# Reading a nanobody interface on the antidote protein HigA

A helix-borne phenylalanine stands out at this site on the target, where several side chains of the starting nanobody meet it. The target is a bacterial addiction module antidote protein of the HigA family.

Target sequence: MDNLKFTPVHPGEILLEDFLEPMGISQEQLAQDIAVSARRIGEVIRGKRPIAADLSLRLSRYFGLSERFWLNLQARYDLEVEKDRLAERLESEVKVRSIGQMAPMPA

Starting nanobody: QVQLQESGGGLVQPGGSLRLSCAASGFTSGFSFYSWVRQAPGEGREWVSGILFGTRFKDYADSVKGRFTIARDNVKNTLYLLMDSLKSDDTAVYYCAKRKNDSDGSDTSEYDSWGQGTQVTVSS

Computed backbone of the complex, before any changes:
């Protein structure tokens, strides 16, 4: 066993374990404080719903972070999951286009 | 502005370990993002790791994940970078830096307080 493979971490898990729990903020209090439904927060935390742009804006304002903080975490998660699903298919099925053979532009 | 001072750098062989420290005059309470950033000779600055004070959130560049650990000592108001399994590619000046209030801290242009740096050299 010499290979390490990190399981993708959903941004909802980060929100719960790295923000809410250490700060003593309940999901209900968060939902109230950022004016979204508690159901939506719960679905995100359970990994059933992505953090979309509107939620990223609300969370980032609430925690004093860049507006893209949560979107970046979501994008990283989405790419990691998709790379796992694709495995070696991305390289075998998709060609890399070369630009070195393009004709020079006329003046 | 927070004043930052790094220490703990030195010469180490590949596979070795070091602990860097960043002393601050008054780490702020609340949600402040602090990072370690490194710069190899002739290269731009590269973000290494960050921690969001007030939370448990820590993040690492892919190049150091699993080898480096960022930590805070709340009693001493000191930020640490524990570096294990060092490689020659880790040779750089390491800086401690504080994020501007309106950024996520991954872009080094978004930091407004920097220490003087501490040299880490990994060579056989």
């Amino acid at each position: 066993m010499d290979n390490l493979k990190f399981t993708p971490v959903h941004p909802g898990e980060i929100l719960l374990e790295d923000f809410l729990e250490p700060m003593g903020i309940s999901q209900e209090q968060l939902a109230q404080d950022i004016a979204v439904s508690a159901r939506r927060i719960g679905e995100v935390i359970r990994g059933k719903r992505p953090i979309a742009a509107d939620l990223s804006l609300r969370l980032s304002r609430y925690f004093g972070l860049s507006e893209r903080f949560w979107l970046n975490l979501q994008a990283r998660y989405d790419l990691e999951v998709e790379k796992d699903r694709l495995a070696e298919r991305l390289e075998s099925e998709v060609k890399v286009r070369s630009i070195g053979q393009m004709a020079p532009m006329p003046a | 502005q927070v004043q930052l001072q790094e220490s703990g750098g030195g010469l180490v062989q590949p596979g070795g370990s070091l602990r860097l420290s960043c002393a601050a005059s008054g780490f702020t309470s609340g949600f402040s993002f602090y990072s370690w950033v490194r710069q190899a000779p002739g290269e731009g600055r590269e973000w290494v790791s960050g921690i969001l004070f007030g939370t448990r959130f820590k993040d690492y560049a892919d190049s150091v994940k699993g080898r480096f650990t960022i930590a805070r000592d709340n009693v001493k108001n000191t930020l640490y970078l524990l570096m294990d399994s060092l490689k020659s590619d880790d040779t750089a000046v390491y800086y401690c830096a504080k994020r501007k209030n309106d950024s996520d801290g991954s872009d080094t242009s978004e930091y407004d307080s920097w220490g003087q740096g501490t040299q880490v050299t990994v060579s056989s």

Numbering is sequential along each chain, with no antibody scheme. All structures and changes in binding come from computational prediction rather than laboratory measurement.

That phenylalanine is target Phe19, and the binder's Leu52, Thr55 and Phe57, all in the CDR2 loop, rest against it. From CDR1, binder Phe31 meets target Met23 and Phe63, while binder Asp59 and Asp104 form salt bridges with target Arg76 and Arg68, respectively. Each step modifies the current lead, the best design so far, and is judged against it.

## 1. L52I, T55N and E110M

Binder Leu52 touches target Phe19 and Leu65, binder Thr55 touches Phe19, and Glu110 in CDR3 has no steady partner. Together, L52I, T55N and E110M are predicted to weaken binding greatly. The variant cannot be placed reliably, so no single change can be blamed, and the start remains the current lead.

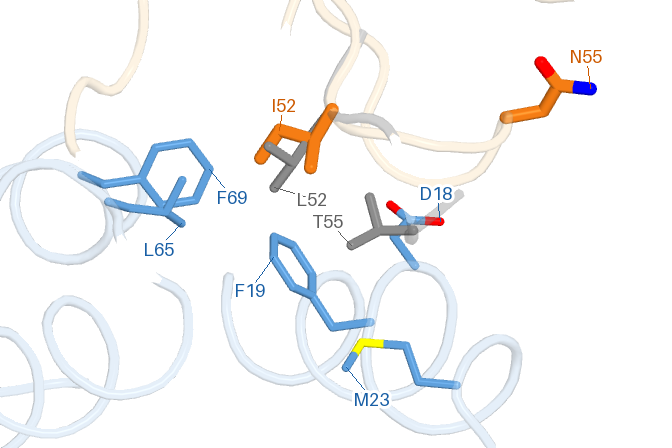
L52I and T55N overlaid on the earlier pose near target Phe19 and Leu65, with old side chains gray, new ones orange and target residues blue. These views use one predicted model apiece and draw its polar contacts as dashes; the text counts only contacts that most of the models share.

## 2. R56K, G105W and T108L

Arg56 in CDR2 lies against target Asp18 and Pro22 and hydrogen-bonds to the backbones of Glu17 and Asp18. Gly105 and Thr108 in CDR3 make no lasting contact. Under R56K, G105W and T108L, predicted affinity goes up, and all three are carried forward.

Lys56 loses only the Glu17 bond, the new CDR3 residues stay unengaged, and binder Phe33 now reaches target Leu65 and Phe69. The gain may be indirect, and it belongs to the group.

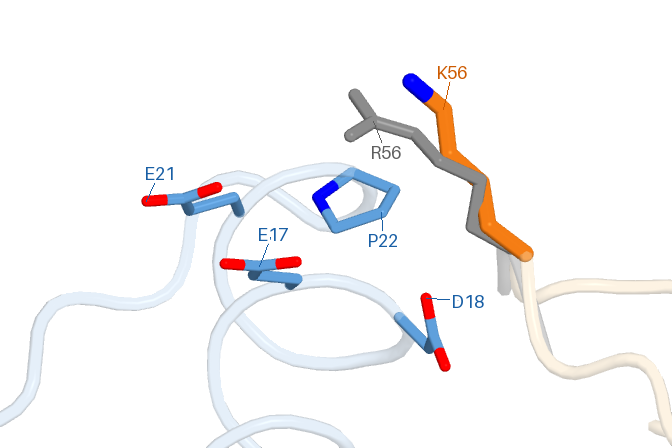
R56K beside target Glu17, Asp18 and Pro22.

## 3. F31I

Phe31 in CDR1 leans on target Met23 and Phe63. Introduced into this binder, F31I is a predicted improvement for binding and joins the current lead.

Ile31 keeps both partners and adds target Leu65. Binder Leu52 leaves target Phe19 and takes over target Phe69 from binder Phe33. Removing the bulky ring may let the loops settle better.

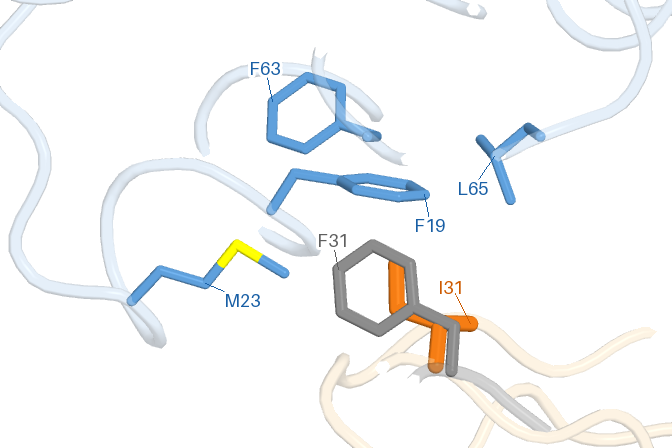
F31I among target Phe19, Met23, Phe63 and Leu65.

## 4. F57L

Phe57 in CDR2 nestles among target Ile14, Phe19, Phe69 and Leu73. Due to F57L, the modelled interaction is severely undermined, and Phe57 stays.

No dependable pose emerges. Leucine is hydrophobic too, but probably lacks the reach and flat face needed to span these helical residues.

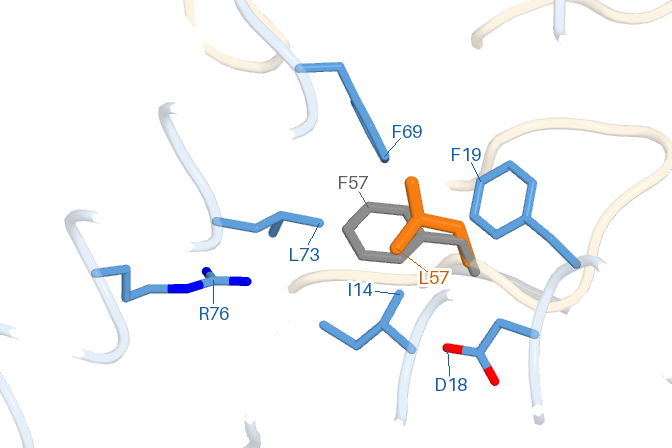
F57L overlaid on the earlier pose, with target Ile14, Phe19, Phe69 and Leu73.

## 5. T55I

Binder Thr55 rests on target Phe19. In terms of predicted binding, T55I falls far behind the current lead and is dropped.

The pose shifts: Ile55 meets target Glu17 instead, and binder Lys56 loses its hold on target Asp18. Isoleucine keeps threonine's branching but replaces the hydroxyl with a larger nonpolar group, which this loop may not accommodate.

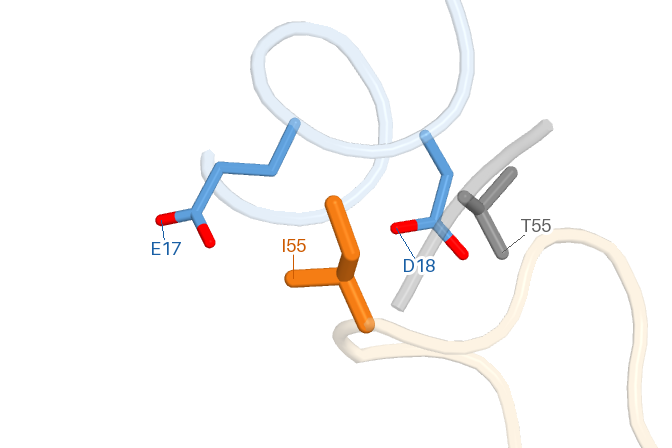
T55I near target Glu17 and Asp18, with the old binder overlaid on the new pose.

## 6. T55W, K56V and D102E

Binder Thr55 touches target Phe19, and binder Lys56 touches target Asp18 and Pro22. Asp102 in CDR3 meets target Leu65, Ser66 and Phe69, hydrogen-bonding to the serine's side chain and backbone. Binding under T55W, K56V and D102E is predicted to be badly impaired, and none is kept.

Without a trustworthy pose, the effects of added bulk, new branching and a longer acid cannot be separated.

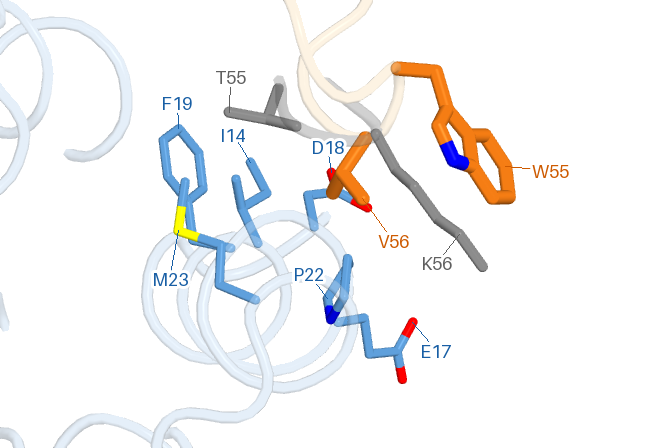
T55W and K56V overlaid on the earlier pose, near target Asp18, Phe19 and Pro22.

## 7. F57Y, D59M and D102Q

Binder Phe57 sits in the hydrophobic cluster, Asp59 in CDR2 pairs with target Arg76, and binder Asp102 bonds to target Ser66. Combined, F57Y, D59M and D102Q weaken computed binding, so the current lead stands.

Tyr57 loses target Phe19, and neither Met59 nor Gln102 finds a steady partner. Losing both acidic anchors is a plausible cause, though tyrosine may contribute.

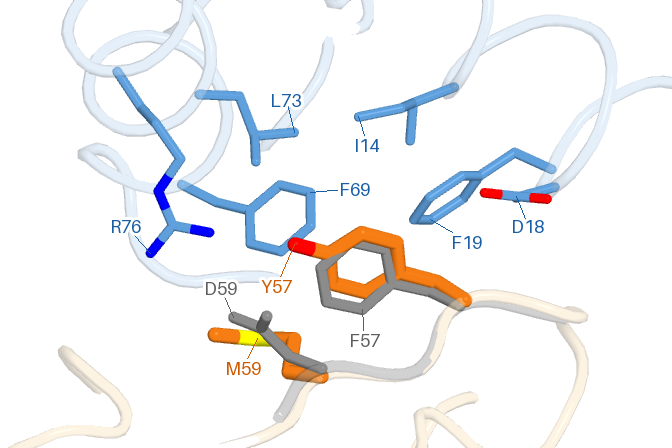
F57Y and D59M with target Ile14, Phe19, Phe69, Leu73 and Arg76.

## 8. G54L

Gly54 in CDR2 only grazes target Met23. Under G54L, expected affinity goes down, and glycine is retained.

Leu54 still only brushes Met23, while binder Asp102 loses its bond to the side chain of target Ser66, and binder framework residue Lys65 leaves target Phe6. The added bulk, or the loss of glycine's flexibility, may alter how the nanobody sits.

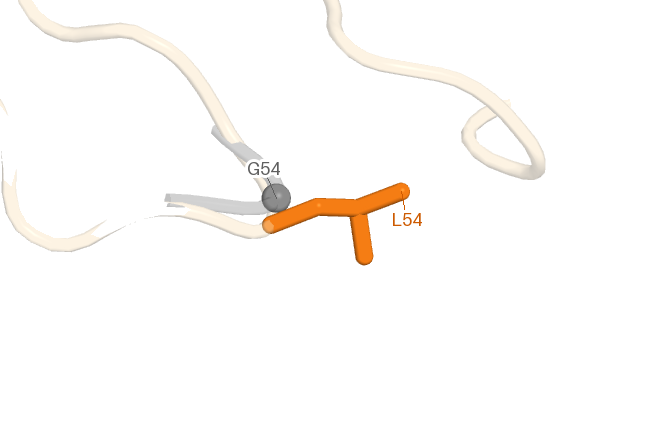
G54L, with no target residue near enough to be drawn.

## 9. D102F

Binder Asp102 hydrogen-bonds to target Ser66 and touches Leu65 and Phe69 beside it. Introduced into this binder, D102F is a predicted setback and is discarded.

Phe102 touches Phe69 and bonds to Ser66 through its own backbone, but loses Leu65. A nonpolar ring apparently cannot replace a short carboxylate, which suits the hydrogen-bond donors of this target loop.

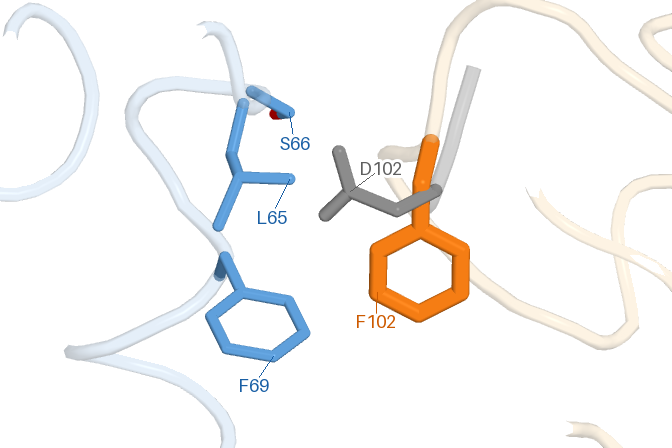
D102F beside target Leu65, Ser66 and Phe69.

## 10. I31D

Binder Ile31 contacts target Met23, Phe63 and Leu65. With I31D, the modelled strength of the interaction is essentially undisturbed, and the current lead keeps Ile31.

Asp31 has no steady contact, so the isoleucine's packing seems to contribute little. This suggests that step 3 gains more from removing phenylalanine than from adding a contact.

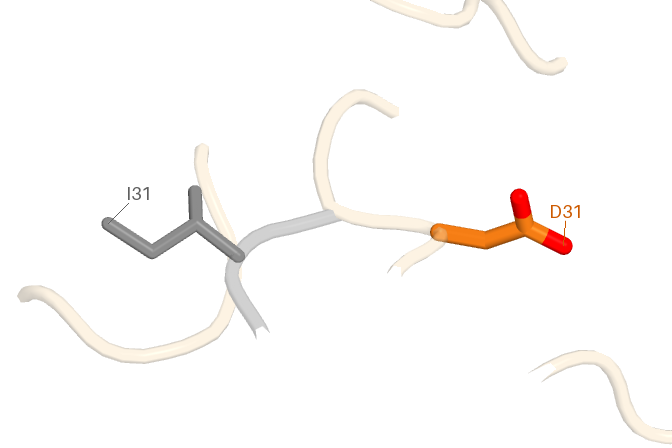
I31D, with the old binder overlaid on the new pose and no target residue near enough to be drawn.

## 11. K56Y

Binder Lys56 lies against target Asp18 and Pro22, sharing a backbone hydrogen bond with Asp18. In terms of predicted binding, K56Y is a large move backward from the current lead, and lysine stays.

Tyr56 makes the same contacts, so they do not explain the loss. Lysine's positive charge may suit the acidic Glu17 and Asp18 of the target.

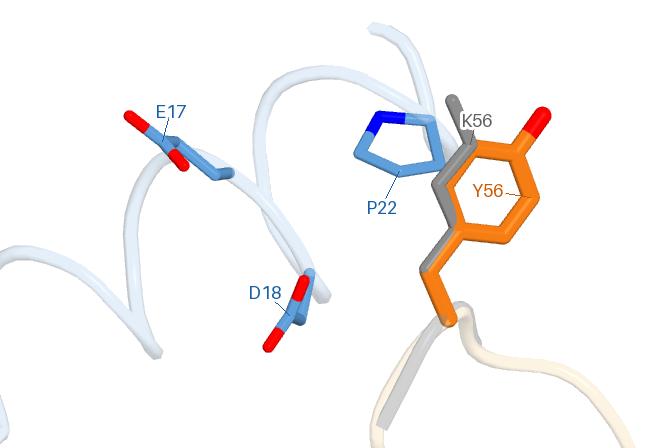
K56Y beside target Glu17, Asp18 and Pro22.

## 12. D59Q

Binder Asp59 forms a salt bridge with target Arg76. Computed binding under D59Q is impaired, and aspartate is kept.

Neutral Gln59 hardly reaches Arg76, and binder Lys65 parts from target Phe6. As with methionine in step 7, the missing negative charge is a likely cost.

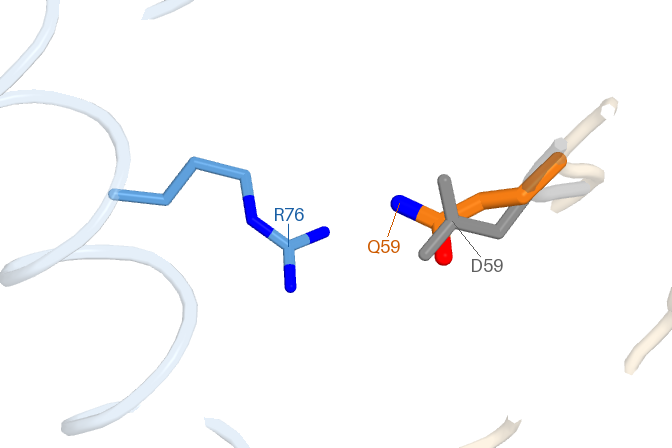
D59Q with target Arg76.

## 13. I31T, F57L and D102P

Binder Ile31 touches target Met23, Phe63 and Leu65, binder Phe57 occupies the hydrophobic cluster, and binder Asp102 holds target Ser66. Together, I31T, F57L and D102P sharply weaken predicted binding and are set aside.

No reliable pose results. F57L alone does the same in step 4, so it could account for this, leaving the other changes unjudged.

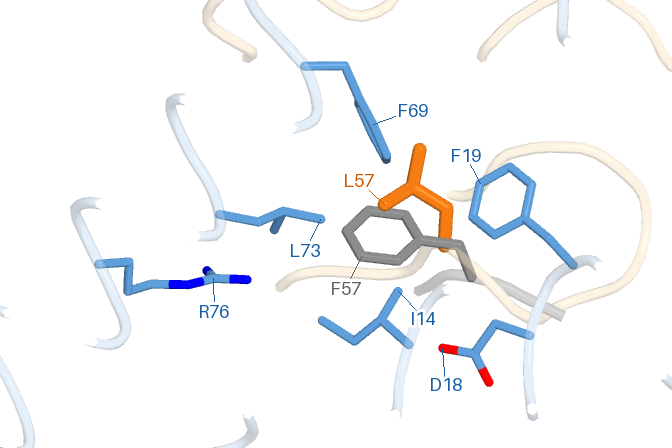
F57L overlaid on the earlier pose, among target Ile14, Phe19, Phe69 and Leu73.

## 14. F33P

Phe33 in CDR1 touches target Leu65. Under F33P, predicted affinity goes up, and this variant becomes the current lead.

Pro33 has no steady target contact, so new packing does not explain the gain. Proline may restrain the loop usefully, or losing the ring may relieve crowding.

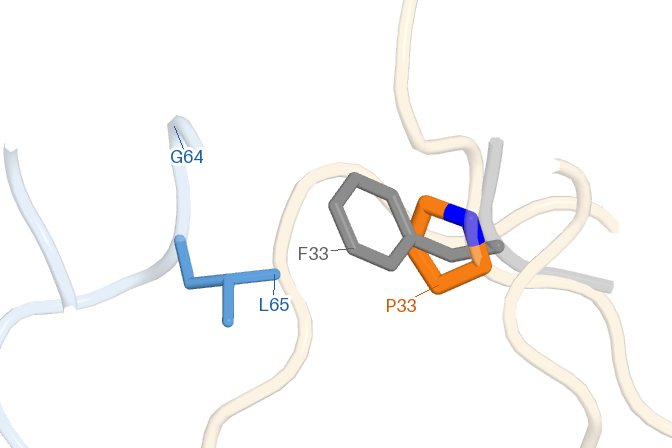
F33P near target Gly64 and Leu65.

## 15. G54I, T55H and D102V

Binder Gly54 skims target Met23, binder Thr55 meets target Phe19, and binder Asp102 engages target Leu65, Ser66 and Phe69. Introduced together, G54I, T55H and D102V are a major predicted setback, and the current lead stands.

The variant has no convincing placement. Each position has already proved sensitive to a single change, so any of them may contribute.

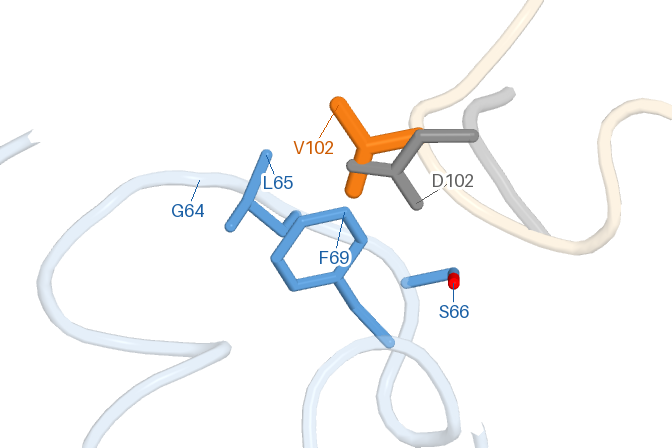
D102V overlaid on the earlier pose, near target Leu65, Ser66 and Phe69.

## 16. F57L

With Pro33 in the binder, its Phe57 still contacts target Ile14, Phe19, Phe69 and Leu73. Due to F57L, the computed interaction is heavily undermined, and phenylalanine remains.

Again no pose can be trusted, suggesting that the ring is needed with either residue at position 33.

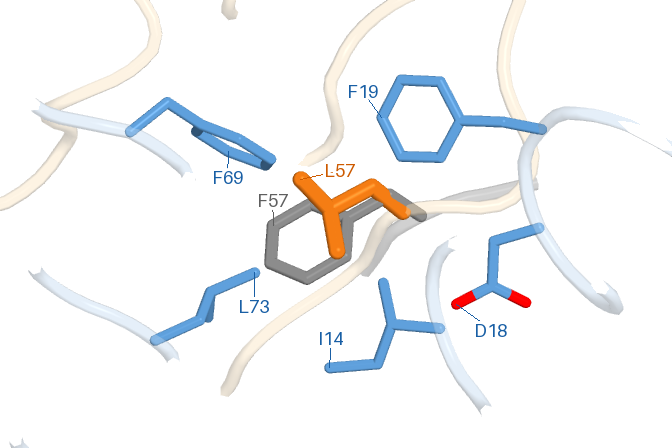
F57L overlaid on the earlier pose, beside target Ile14, Asp18, Phe19, Phe69 and Leu73.

## 17. T55S, F57Y and D102S

Binder Thr55 and Phe57 share target Phe19, while binder Asp102 bonds to target Ser66. In terms of predicted binding, T55S, F57Y and D102S together fall far below the current lead and are not kept.

Ser55 and Tyr57 retain their predecessors' partners, but Ser102 loses the hydrogen bonds and only grazes the target. That loss is a plausible cause, although step 11 warns that unchanged contacts can hide a cost.

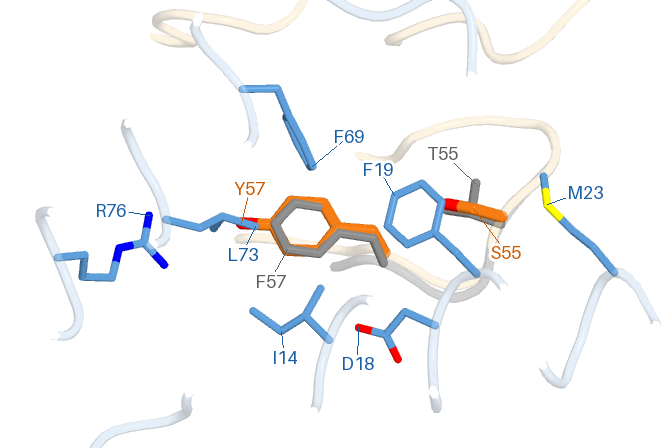
T55S and F57Y with target Ile14, Phe19, Phe69 and Leu73.

## What this target wants from a binder

The best design overall comes from step 14 and carries F31I, F33P, R56K, G105W and T108L. Its predicted binding is far better than the start's, and its interface is modelled with moderate confidence.

Final nanobody: QVQLQESGGGLVQPGGSLRLSCAASGFTSGISPYSWVRQAPGEGREWVSGILFGTKFKDYADSVKGRFTIARDNVKNTLYLLMDSLKSDDTAVYYCAKRKNDSDWSDLSEYDSWGQGTQVTVSS

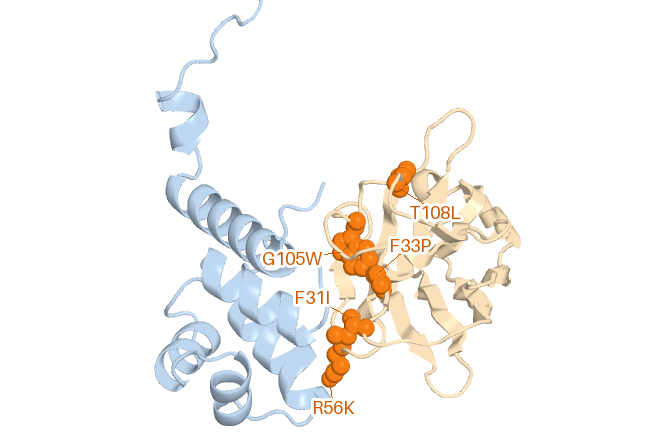
The whole final complex, with the target pale blue, the binder pale orange and side chains that differ from the start as orange spheres.

The predictions favor an interface built around CDR2. Binder Phe57 supplies an aromatic ring for target Ile14, Phe19, Phe69 and Leu73, supported by the binder's small Thr55 on Phe19 and its nonpolar Leu52 on Phe69. Around this core they favor charged binder residues: Lys56 by target Asp18 and Pro22, Asp59 opposite target Arg76, and Asp102 bonded to target Ser66. In CDR1, isoleucine at 31 and proline at 33 are preferred to phenylalanine, though aspartate serves about as well at 31.

The predictions argue most strongly against leucine at binder position 57, isoleucine at 55 and tyrosine at 56. They also disfavor replacing the binder's Gly54 with a bulky residue or giving up its aspartate at 59 or 102.